# Reading an antibody interface on the antitoxin HigA

The surface covered by this antibody Fv includes the target's N-terminal loop, an early helical stretch mixing acidic and hydrophobic side chains, and a later loop leading into a long helix. The target is a HigA family addiction module antidote protein from Pseudomonadota. Every structure and binding outcome here is predicted by computation, and none is measured.

Target sequence: MIMHKPPHPGSILREDILPELNLSVTEAAKQLGVSRVALSRLINEKSAISPEMALKIENWLGVENGGRAELWAGMQLDYDMWNARLAA

Starting Fv: VH: QVQLQQSGPRLVRPSQTLSLTCAISGDSVSSSSSAWSWIRQSPSRGLEWLGRTYYRGSWRDDYAVSVKSRITVNPDTSRNQFTLQLNSVTPEDTALYYCARGPGYYYSLLVVLYYWGQGTLVTVSS VL: QSALTQPASVSGSPGQSITISCTGTSSAPFWSRFVSWYQQHPDKAPKVLLYEASKRPSGVSSRFSGSKSGNTASLTISGLQAEDQADYHCSSYKESEYVVFGGGTKLTVL

Folding the sequences together gives this model.
Amino acid sequence: MIMHKPPHPGSILREDILPELNLSVTEAAKQLGVSRVALSRLINEKSAISPEMALKIENWLGVENGGRAELWAGMQLDYDMWNARLAA
Amino acid sequence: QVQLQQSGPRLVRPSQTLSLTCAISGDSVSSSSSAWSWIRQSPSRGLEWLGRTYYRGSWRDDYAVSVKSRITVNPDTSRNQFTLQLNSVTPEDTALYYCARGPGYYYSLLVVLYYWGQGTLVTVSS
Amino acid sequence: QSALTQPASVSGSPGQSITISCTGTSSAPFWSRFVSWYQQHPDKAPKVLLYEASKRPSGVSSRFSGSKSGNTASLTISGLQAEDQADYHCSSYKESEYVVFGGGTKLTVL
Repeated sequence: MIMHKPPHPGSILREDILPELNLSVTEAAKQLGVSRVALSRLINEKSAISPEMALKIENWLGVENGGRAELWAGMQLDYDMWNARLAA
Repeated sequence: QVQLQQSGPRLVRPSQTLSLTCAISGDSVSSSSSAWSWIRQSPSRGLEWLGRTYYRGSWRDDYAVSVKSRITVNPDTSRNQFTLQLNSVTPEDTALYYCARGPGYYYSLLVVLYYWGQGTLVTVSS
Repeated sequence: QSALTQPASVSGSPGQSITISCTGTSSAPFWSRFVSWYQQHPDKAPKVLLYEASKRPSGVSSRFSGSKSGNTASLTISGLQAEDQADYHCSSYKESEYVVFGGGTKLTVL
């Protein structure tokens, strides 16, 4: 049985959201209310979506635009659980 | 390999309950890496996802708004199957019904359905 | 009304490439990333061709490819063959609806 690897949420920001909104990392970090370094680590998949970051994404995009905090935190959980099962 | 085998009656009278069963081989209905869906297909509405059940520490269900008041999807761990129950059917519920298996993530946007049952044509008629 | 819009039919000749579009009504900037494509021959269950917009499951021909741009996902079939004649469905998530399908596209190979 082959499970499909869920994407890291940072890749969605890097590959889908920033290009669609035509934003640089610097501009997006400013709008989101985080440091550029924090956002850079997230979009390079070197850090996880924390509950705090999930709430910032919700405030930034709005629930109607796919920013619901539970969605973003849940995507991170799916990624982490897939990796944990793979390592086991 | 996962296989899904459907069973159930093909004719149901209006106002009765439509009940279908999907037997699973090659996986467990309680697998935390799977979610178990029902879909139907008709010429007028095409493919319609109806709902799913899945286990994540407890059993969870998600149902389409259009049928939410009438639908139940139940797992049966002892027989390794899941069922569709659709109450108060009308002729508009006439369709080809499929069960399907997809990945069972906590908040999956990966709504892909890899394994499908063979389909059961259910006619709702007097 | 389908939440995802597909053309009702497309046609092509053997050897040509054809493209089938799937346009969403969601305002989420990433929804098309999570589009899946299914092929359905008459009297058969749908079969996955692509998931996550462009990823192919094992055993699916590389003639099937996917892309996305804006609110549209696309399925491209290159080197069209007679057995490609079928219905094609797109599917994605939708907030509060969970799983939605397009209306389907009938491909005719001339």

Binder residues carry H: for the heavy chain or L: for the light chain, numbered sequentially along each chain and not by an antibody scheme. Target residues have no prefix, so H4 is a target histidine. Each candidate is built on and compared with the baseline, the best design so far, and its changes carry forward only if it ranks better.

## CDR-L1 and the acidic helix

Q: What happens if we change R to L at position L:33, in CDR-L1?

A: The modelled interaction gets weaker. L:R33 forms a hydrogen bond with S11 and salt bridges with E15 and D16, whereas leucine only rests against I12. The pose shifts, and some heavy-chain contacts disappear too. A likely reason is that a hydrocarbon side chain cannot answer this patch's negative charge.

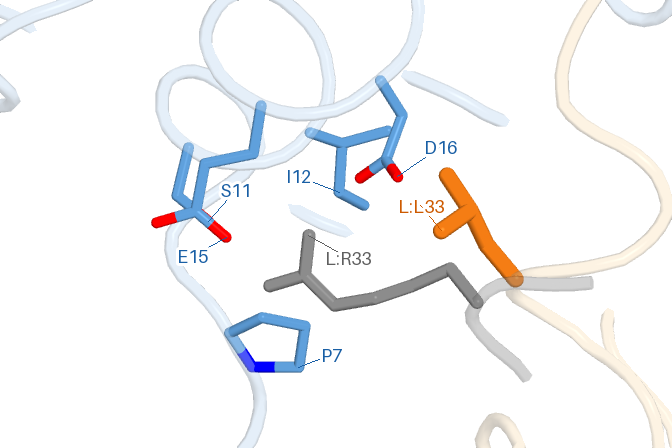
R to L at position L:33 near S11, I12, E15 and D16, with the old side chain gray, the new one orange and target residues blue. Throughout, dashed lines are the polar contacts of just the one model drawn; the discussion ignores those that don't recur across predictions.

## CDR-H3 between the N-terminal loop and the long helix

Q: How does the design respond to L to E at position H:110, in CDR-H3?

A: It ranks about the same, so the baseline stays. Leucine lies against P6 and P7, while glutamate meets H4 instead. Those proline contacts appear replaceable, even by a quite different side chain.

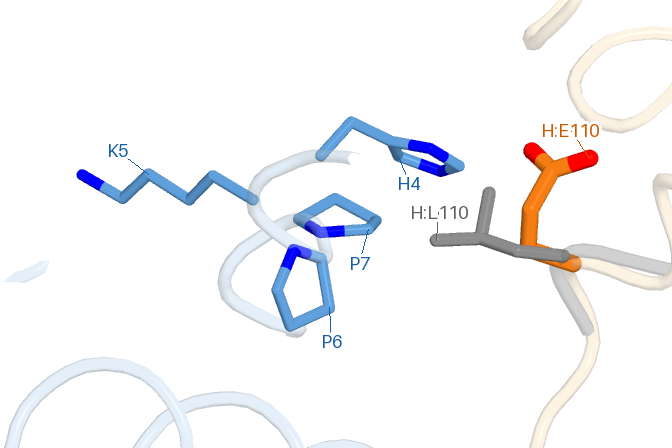
L to E at position H:110, with H4, K5, P6 and P7.

Q: Suppose we change Y to N at position H:106, Y to W at position H:107 and S to R at position H:108. What follows?

A: This candidate scores below the baseline. H:N106 and H:W107 keep their backbone hydrogen bonds to D78, but H:R108 has no stable contact. Position H:106 loses L77, and the larger ring at H:107 moves from E70 and G74 to P6, P7 and D78. Meanwhile H:Y105 lets go of H4 and P6. Tryptophan may be displacing it, though the combined changes prevent assigning blame.

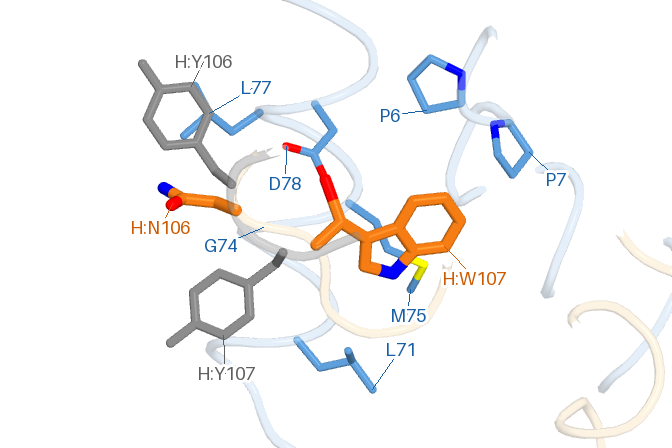
Y to W at position H:107 and Y to N at position H:106, with P6, P7, G74, L77 and D78.

Q: What about Y to H at position H:105, in the same loop?

A: The predicted effect is neutral. Tyrosine hydrogen-bonds to the backbone of H4 and touches P6 and D78. The smaller histidine keeps only the D78 contact, suggesting that tyrosine's extra reach contributes little.

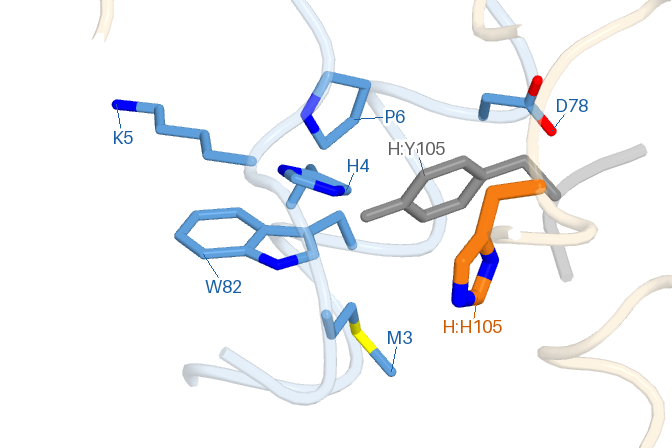
Y to H at position H:105, among H4, P6, D78 and W82.

Q: Where does Y to K at position H:107 leave the design?

A: It ranks far worse. Tyrosine sets its ring against E70 and G74 while its backbone bonds to D78. With lysine, the complex cannot be placed reliably, so there are no new contacts to interpret. Glycine leaves a shallow opening on a helix, which a flat ring plausibly covers better than a flexible, charged chain.

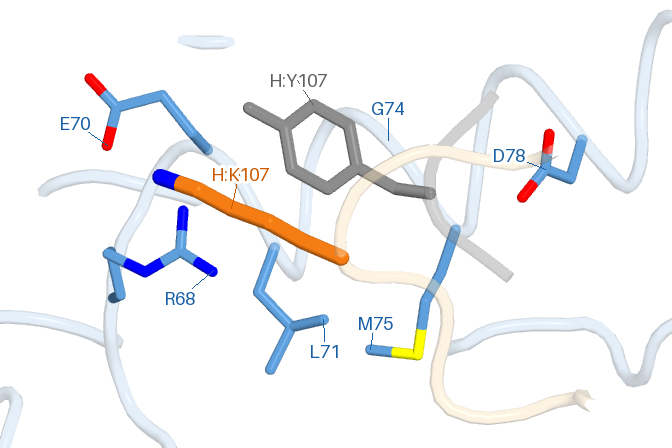
Y to K at position H:107, laid onto the baseline pose beside E70, G74 and D78.

## The light-chain face

Q: Consider F to G at position L:30 and R to Y at position L:33, both in CDR-L1, with E to V at position L:52 in CDR-L2. How do they fare?

A: The predicted effect is negative. L:F30 nestles among I12, D16, I17, G66 and W72, while glycine merely grazes N65. L:Y33 reaches I12 and I17 but gives up arginine's polar bonds, and L:V52 keeps the contact with P7. The pose also shifts. Losing either the phenyl ring or the charge pairing could explain the result.

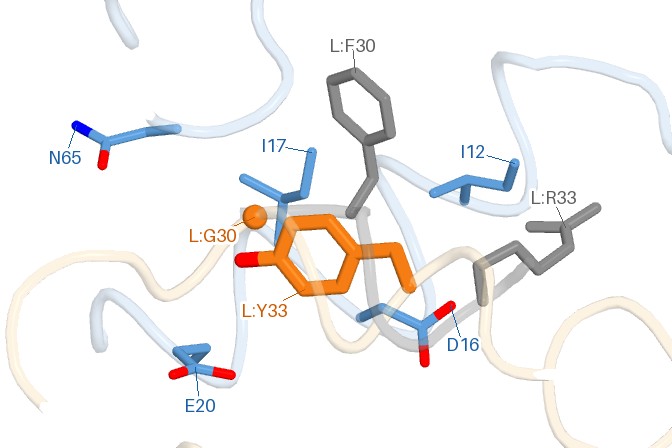
R to Y at position L:33 and F to G at position L:30 near I12, D16, I17 and N65, with the old binder laid onto the new pose.

Q: What do we expect from P to Y at position L:29 in CDR-L1, Y to L at position L:51 in the framework and E to W at position L:95 in CDR-L3?

A: Together they rank worse. Proline's contacts with I17 and E20 vanish, and tyrosine finds no lasting replacement. L:L51 still touches H4 but cannot hydrogen-bond to it, and H:Y114 loses its bond to H4 as well. L:W95 trades a salt bridge with R68 for contact with L71. The added bulk apparently fails to repay these losses, whose separate costs are unknown.

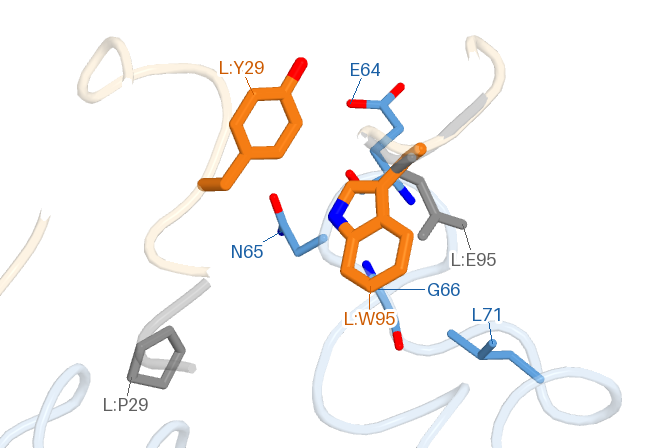
P to Y at position L:29 and E to W at position L:95 near E64, N65, G66 and L71, with the old binder laid onto the new pose.

## CDR-H3 and the two ends of the target

Q: In CDR-H3, what comes of Y to L at position H:105, L to F at position H:110 and Y to D at position H:114?

A: The modelled interaction gets stronger, and all three changes enter the baseline. H:L105 leaves H4 and P6 to lie along the helix at D78, M81 and R85. H:F110 loses leucine's proline contacts without a settled partner, and H:D114 gives up tyrosine's hold on H4, only brushing M1. Leucine suits a neighbor like methionine, but the contacts do not clearly explain the gain, and no single change can claim it.

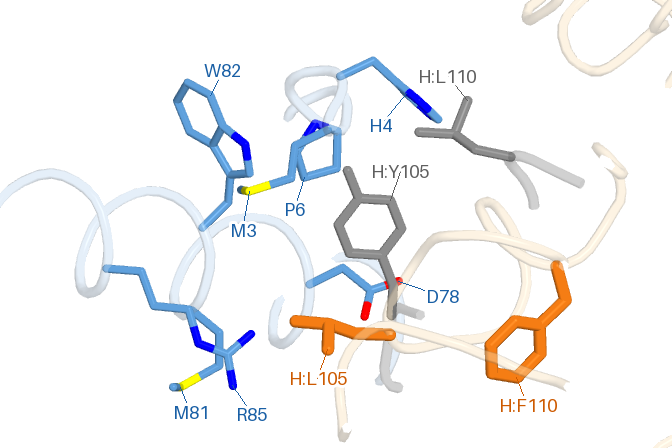
Y to L at position H:105 and L to F at position H:110, with H4, P6, D78, M81 and R85.

Q: And if we now change L to E at position H:105?

A: The candidate scores level with the baseline, so leucine stays. Glutamate loses M81 and R85 and makes only glancing contact with D78. Together with the histidine result, this suggests a tolerant position where leucine's packing is dispensable.

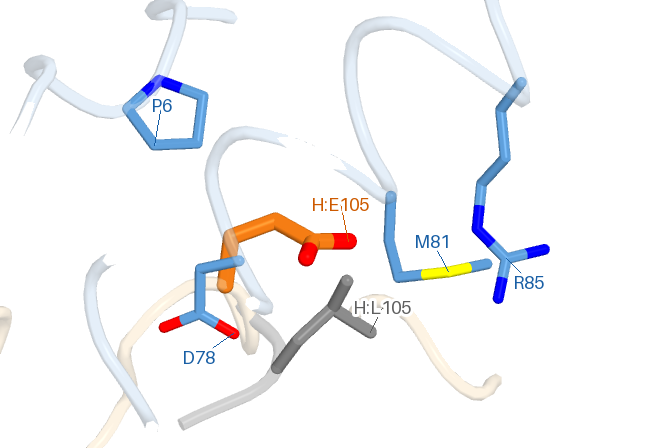
L to E at position H:105, beside P6, D78, M81 and R85.

## The loops around the target's N-terminal region

Q: Back in CDR-L1, how does R to F at position L:33 compare?

A: It scores below the baseline. Phenylalanine contacts P7 and I12, while its neighbor L:F34 loses those same partners. Arginine's bonds to S11, E15 and D16 are gone, and new contacts elsewhere, including H:P103 with M3, do not compensate. As with leucine, hydrophobic contact seems a poor substitute for polar pairing.

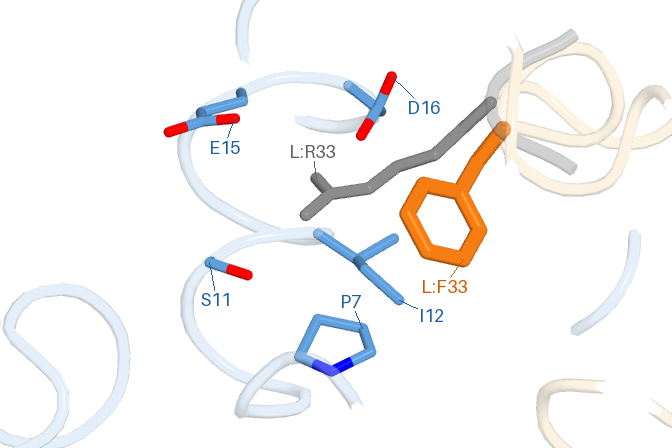
R to F at position L:33, with P7, S11, I12, E15 and D16.

Q: What is the effect of Y to R at position H:115, at the end of CDR-H3?

A: The ranking hardly moves, and tyrosine remains. In the baseline, H:Y115 lies against M1 and hydrogen-bonds to its backbone, whereas arginine holds no persistent contact. Chain ends are often mobile, which may make this attachment worth little.

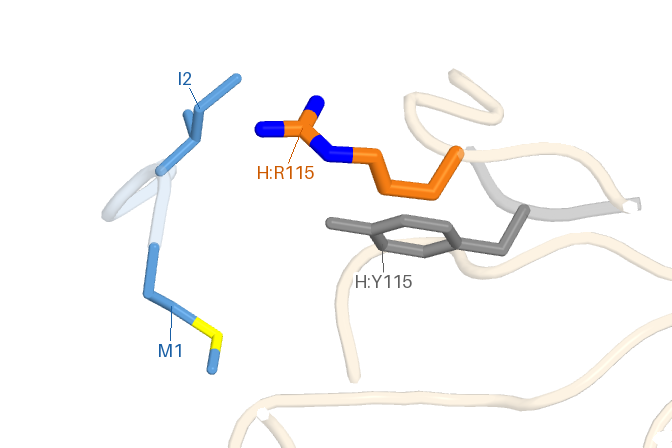
Y to R at position H:115, beside M1 and I2.

Q: One residue earlier, what does D to F at position H:114 do?

A: The modelled interaction gets much weaker. Aspartate only skims M1, while phenylalanine settles against H4, so the contacts alone do not explain the drop. A small polar residue may suit this part of the loop better than a ring. That would fit the earlier replacement of tyrosine, although that change was not isolated.

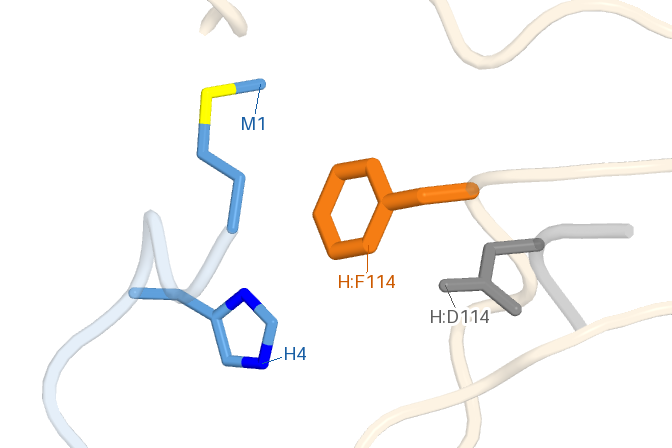
D to F at position H:114, with M1 and H4.

Q: Take F to L at position H:110, restoring the starting residue, along with A to N at position L:28 and F to I at position L:30 in CDR-L1. What results?

A: The combination ranks worse. Neither residue at H:110 engages the target consistently, and position L:28 exchanges faint contacts with N65 and G66 for one with E64. L:F30 sits among I12, I17, G66, L71 and W72, but isoleucine holds none of them, and the pose shifts. This hydrophobic site may need the ring's reach, though the accompanying changes leave that uncertain.

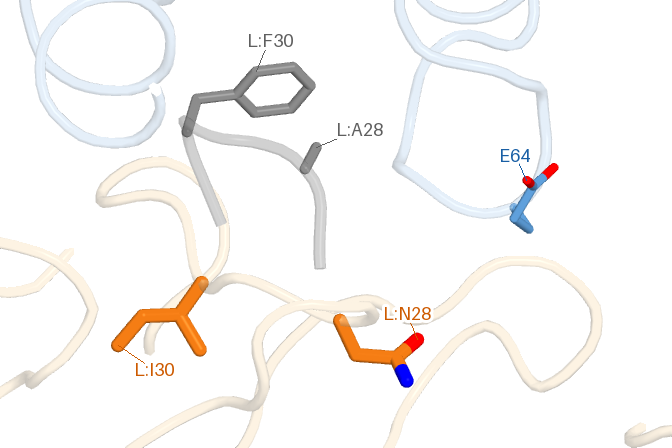
F to I at position L:30 and A to N at position L:28 near E64, with the old binder laid onto the new pose.

Q: How do A to S at position L:28, R to K at position L:33 and E to Y at position L:95 work together across CDR-L1 and CDR-L3?

A: The predicted effect is strongly negative. No dependable pose emerges, so we can read only the baseline contacts: L:A28 lightly meets N65 and G66, L:R33 bonds to S11, E15 and D16, and L:E95 touches V63 and pairs with R68. Lysine keeps the charge but lacks arginine's broad hydrogen-bonding group, while tyrosine cannot form the R68 salt bridge. Either difference could contribute.

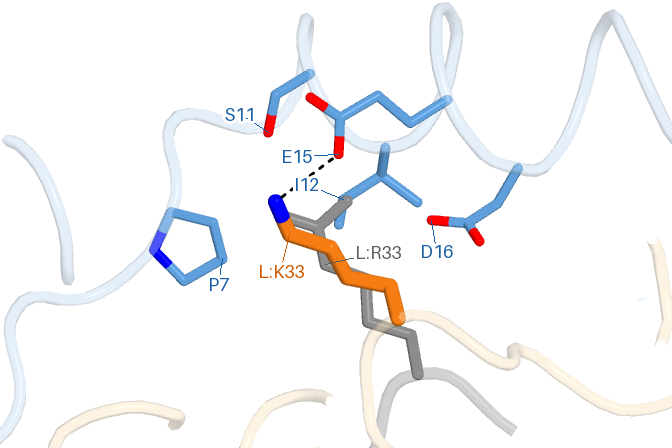
R to K at position L:33, with S11, I12, E15 and D16.

## Along the CDR-H3 loop

Q: What happens with Y to L at position H:106?

A: The candidate scores above the baseline and replaces it. Leucine keeps the backbone hydrogen bond to D78 while dropping tyrosine's packing there. The pose shifts: H:S33 gains a backbone hydrogen bond to H4 and contact with W82, while H:S32 loses its bond to R85 and H:R56 approaches that like charge. With such mixed local effects, the benefit may come from how the whole Fv sits.

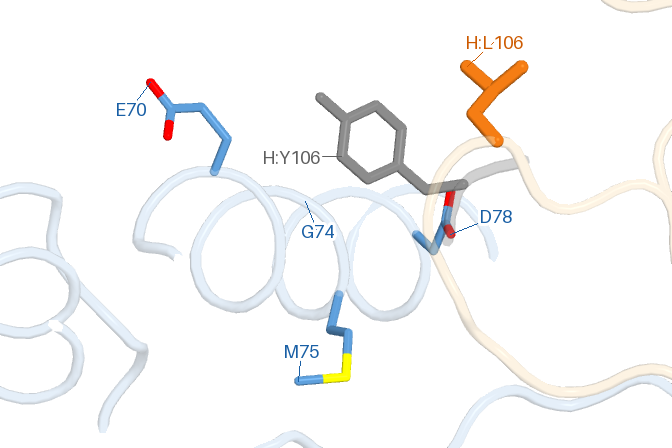
Y to L at position H:106, with E70, G74, M75 and D78.

Q: How does V to N at position H:111, farther along the loop, turn out?

A: It ranks better, and asparagine is carried forward. Neither side chain maintains contact with the target. Elsewhere, L:E52 gains contact with P7 and L:S69 hydrogen-bonds to E20, while H:S33 leaves W82. The effect is presumably indirect, perhaps through loop shape or a polar residue's greater ease in water.

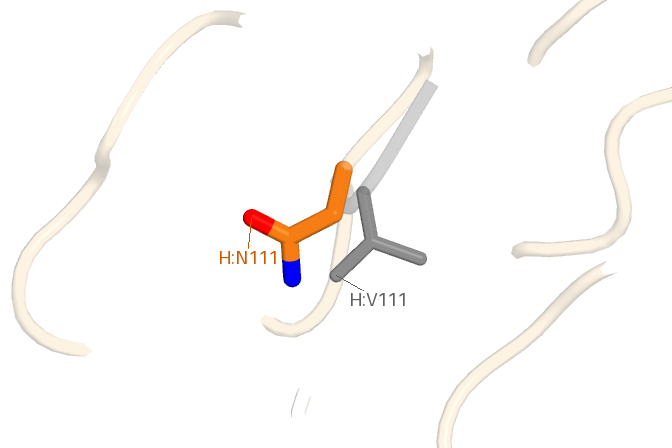
V to N at position H:111, with no target residue near enough to show.

Q: What follows from G to L at position H:102, near the loop's beginning?

A: This candidate falls far below the baseline. Glycine makes slight contact with H4, and leucine has no regular target partner. Both H:S33 and H:R101 lose interactions with H4, although L:Y51 gains one. Glycine permits tight spacing and unusual backbone angles, so a bulky replacement may distort the loop.

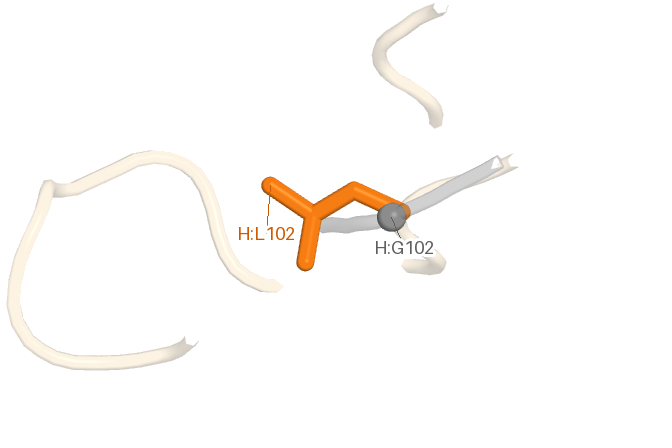
G to L at position H:102, with the old binder laid onto the new pose and no target residue in drawing range.

Q: And what of L to P at position H:109, in the middle of the loop?

A: The modelled interaction is essentially unchanged, and leucine stays. Leucine touches L71, while proline touches M75, a helical turn away. Several contacts with H4 disappear as H:R101 turns toward M1 and M3. These exchanges seem to balance, with a nonpolar side chain still facing the helix.

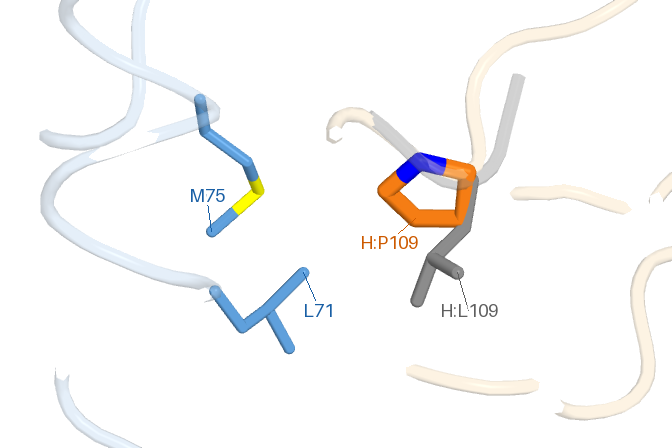
L to P at position H:109, beside L71 and M75.

## The whole interface

The best design is the baseline established by V to N at position H:111. It also carries Y to L at positions H:105 and H:106, L to F at position H:110 and Y to D at position H:114. It ranks far better than the start, and its interface is predicted with confidence. In this complex, H:F110 and H:D114 both reach M3 and H4.

Final Fv: VH: QVQLQQSGPRLVRPSQTLSLTCAISGDSVSSSSSAWSWIRQSPSRGLEWLGRTYYRGSWRDDYAVSVKSRITVNPDTSRNQFTLQLNSVTPEDTALYYCARGPGLLYSLFNVLDYWGQGTLVTVSS VL: QSALTQPASVSGSPGQSITISCTGTSSAPFWSRFVSWYQQHPDKAPKVLLYEASKRPSGVSSRFSGSKSGNTASLTISGLQAEDQADYHCSSYKESEYVVFGGGTKLTVL

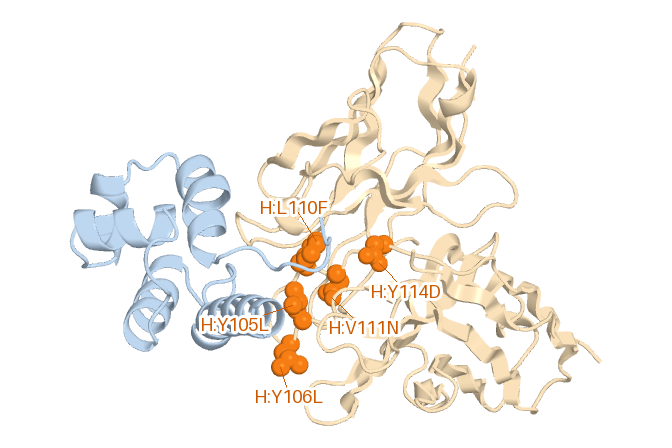
The whole final complex, with the target pale blue, the binder pale orange and side chains that differ from the start as orange spheres.

On the light chain, the predictions favor arginine at L:33 facing S11, E15 and D16. They also support phenylalanine at L:30 among I12, I17 and W72, and possibly glutamate at L:95, although the evidence for both comes from combined changes.

On the heavy chain, they favor tyrosine at H:107 over G74, with the backbone of H:106 through H:108 hydrogen-bonded to D78. Around that core, the preferred residues are glycine at H:102, leucine at H:106, asparagine at H:111 and aspartate at H:114, perhaps partly for the loop shape they allow. Positions H:105, H:109, H:110 and H:115 tolerate the single changes tried.

The predictions argue against a hydrophobic replacement at L:33, lysine at H:107, bulk at H:102 and phenylalanine at H:114. They favor a binder that meets the acidic helix with arginine, sets aromatic rings against the hydrophobic site and the long helix, and presents its CDR-H3 backbone to D78.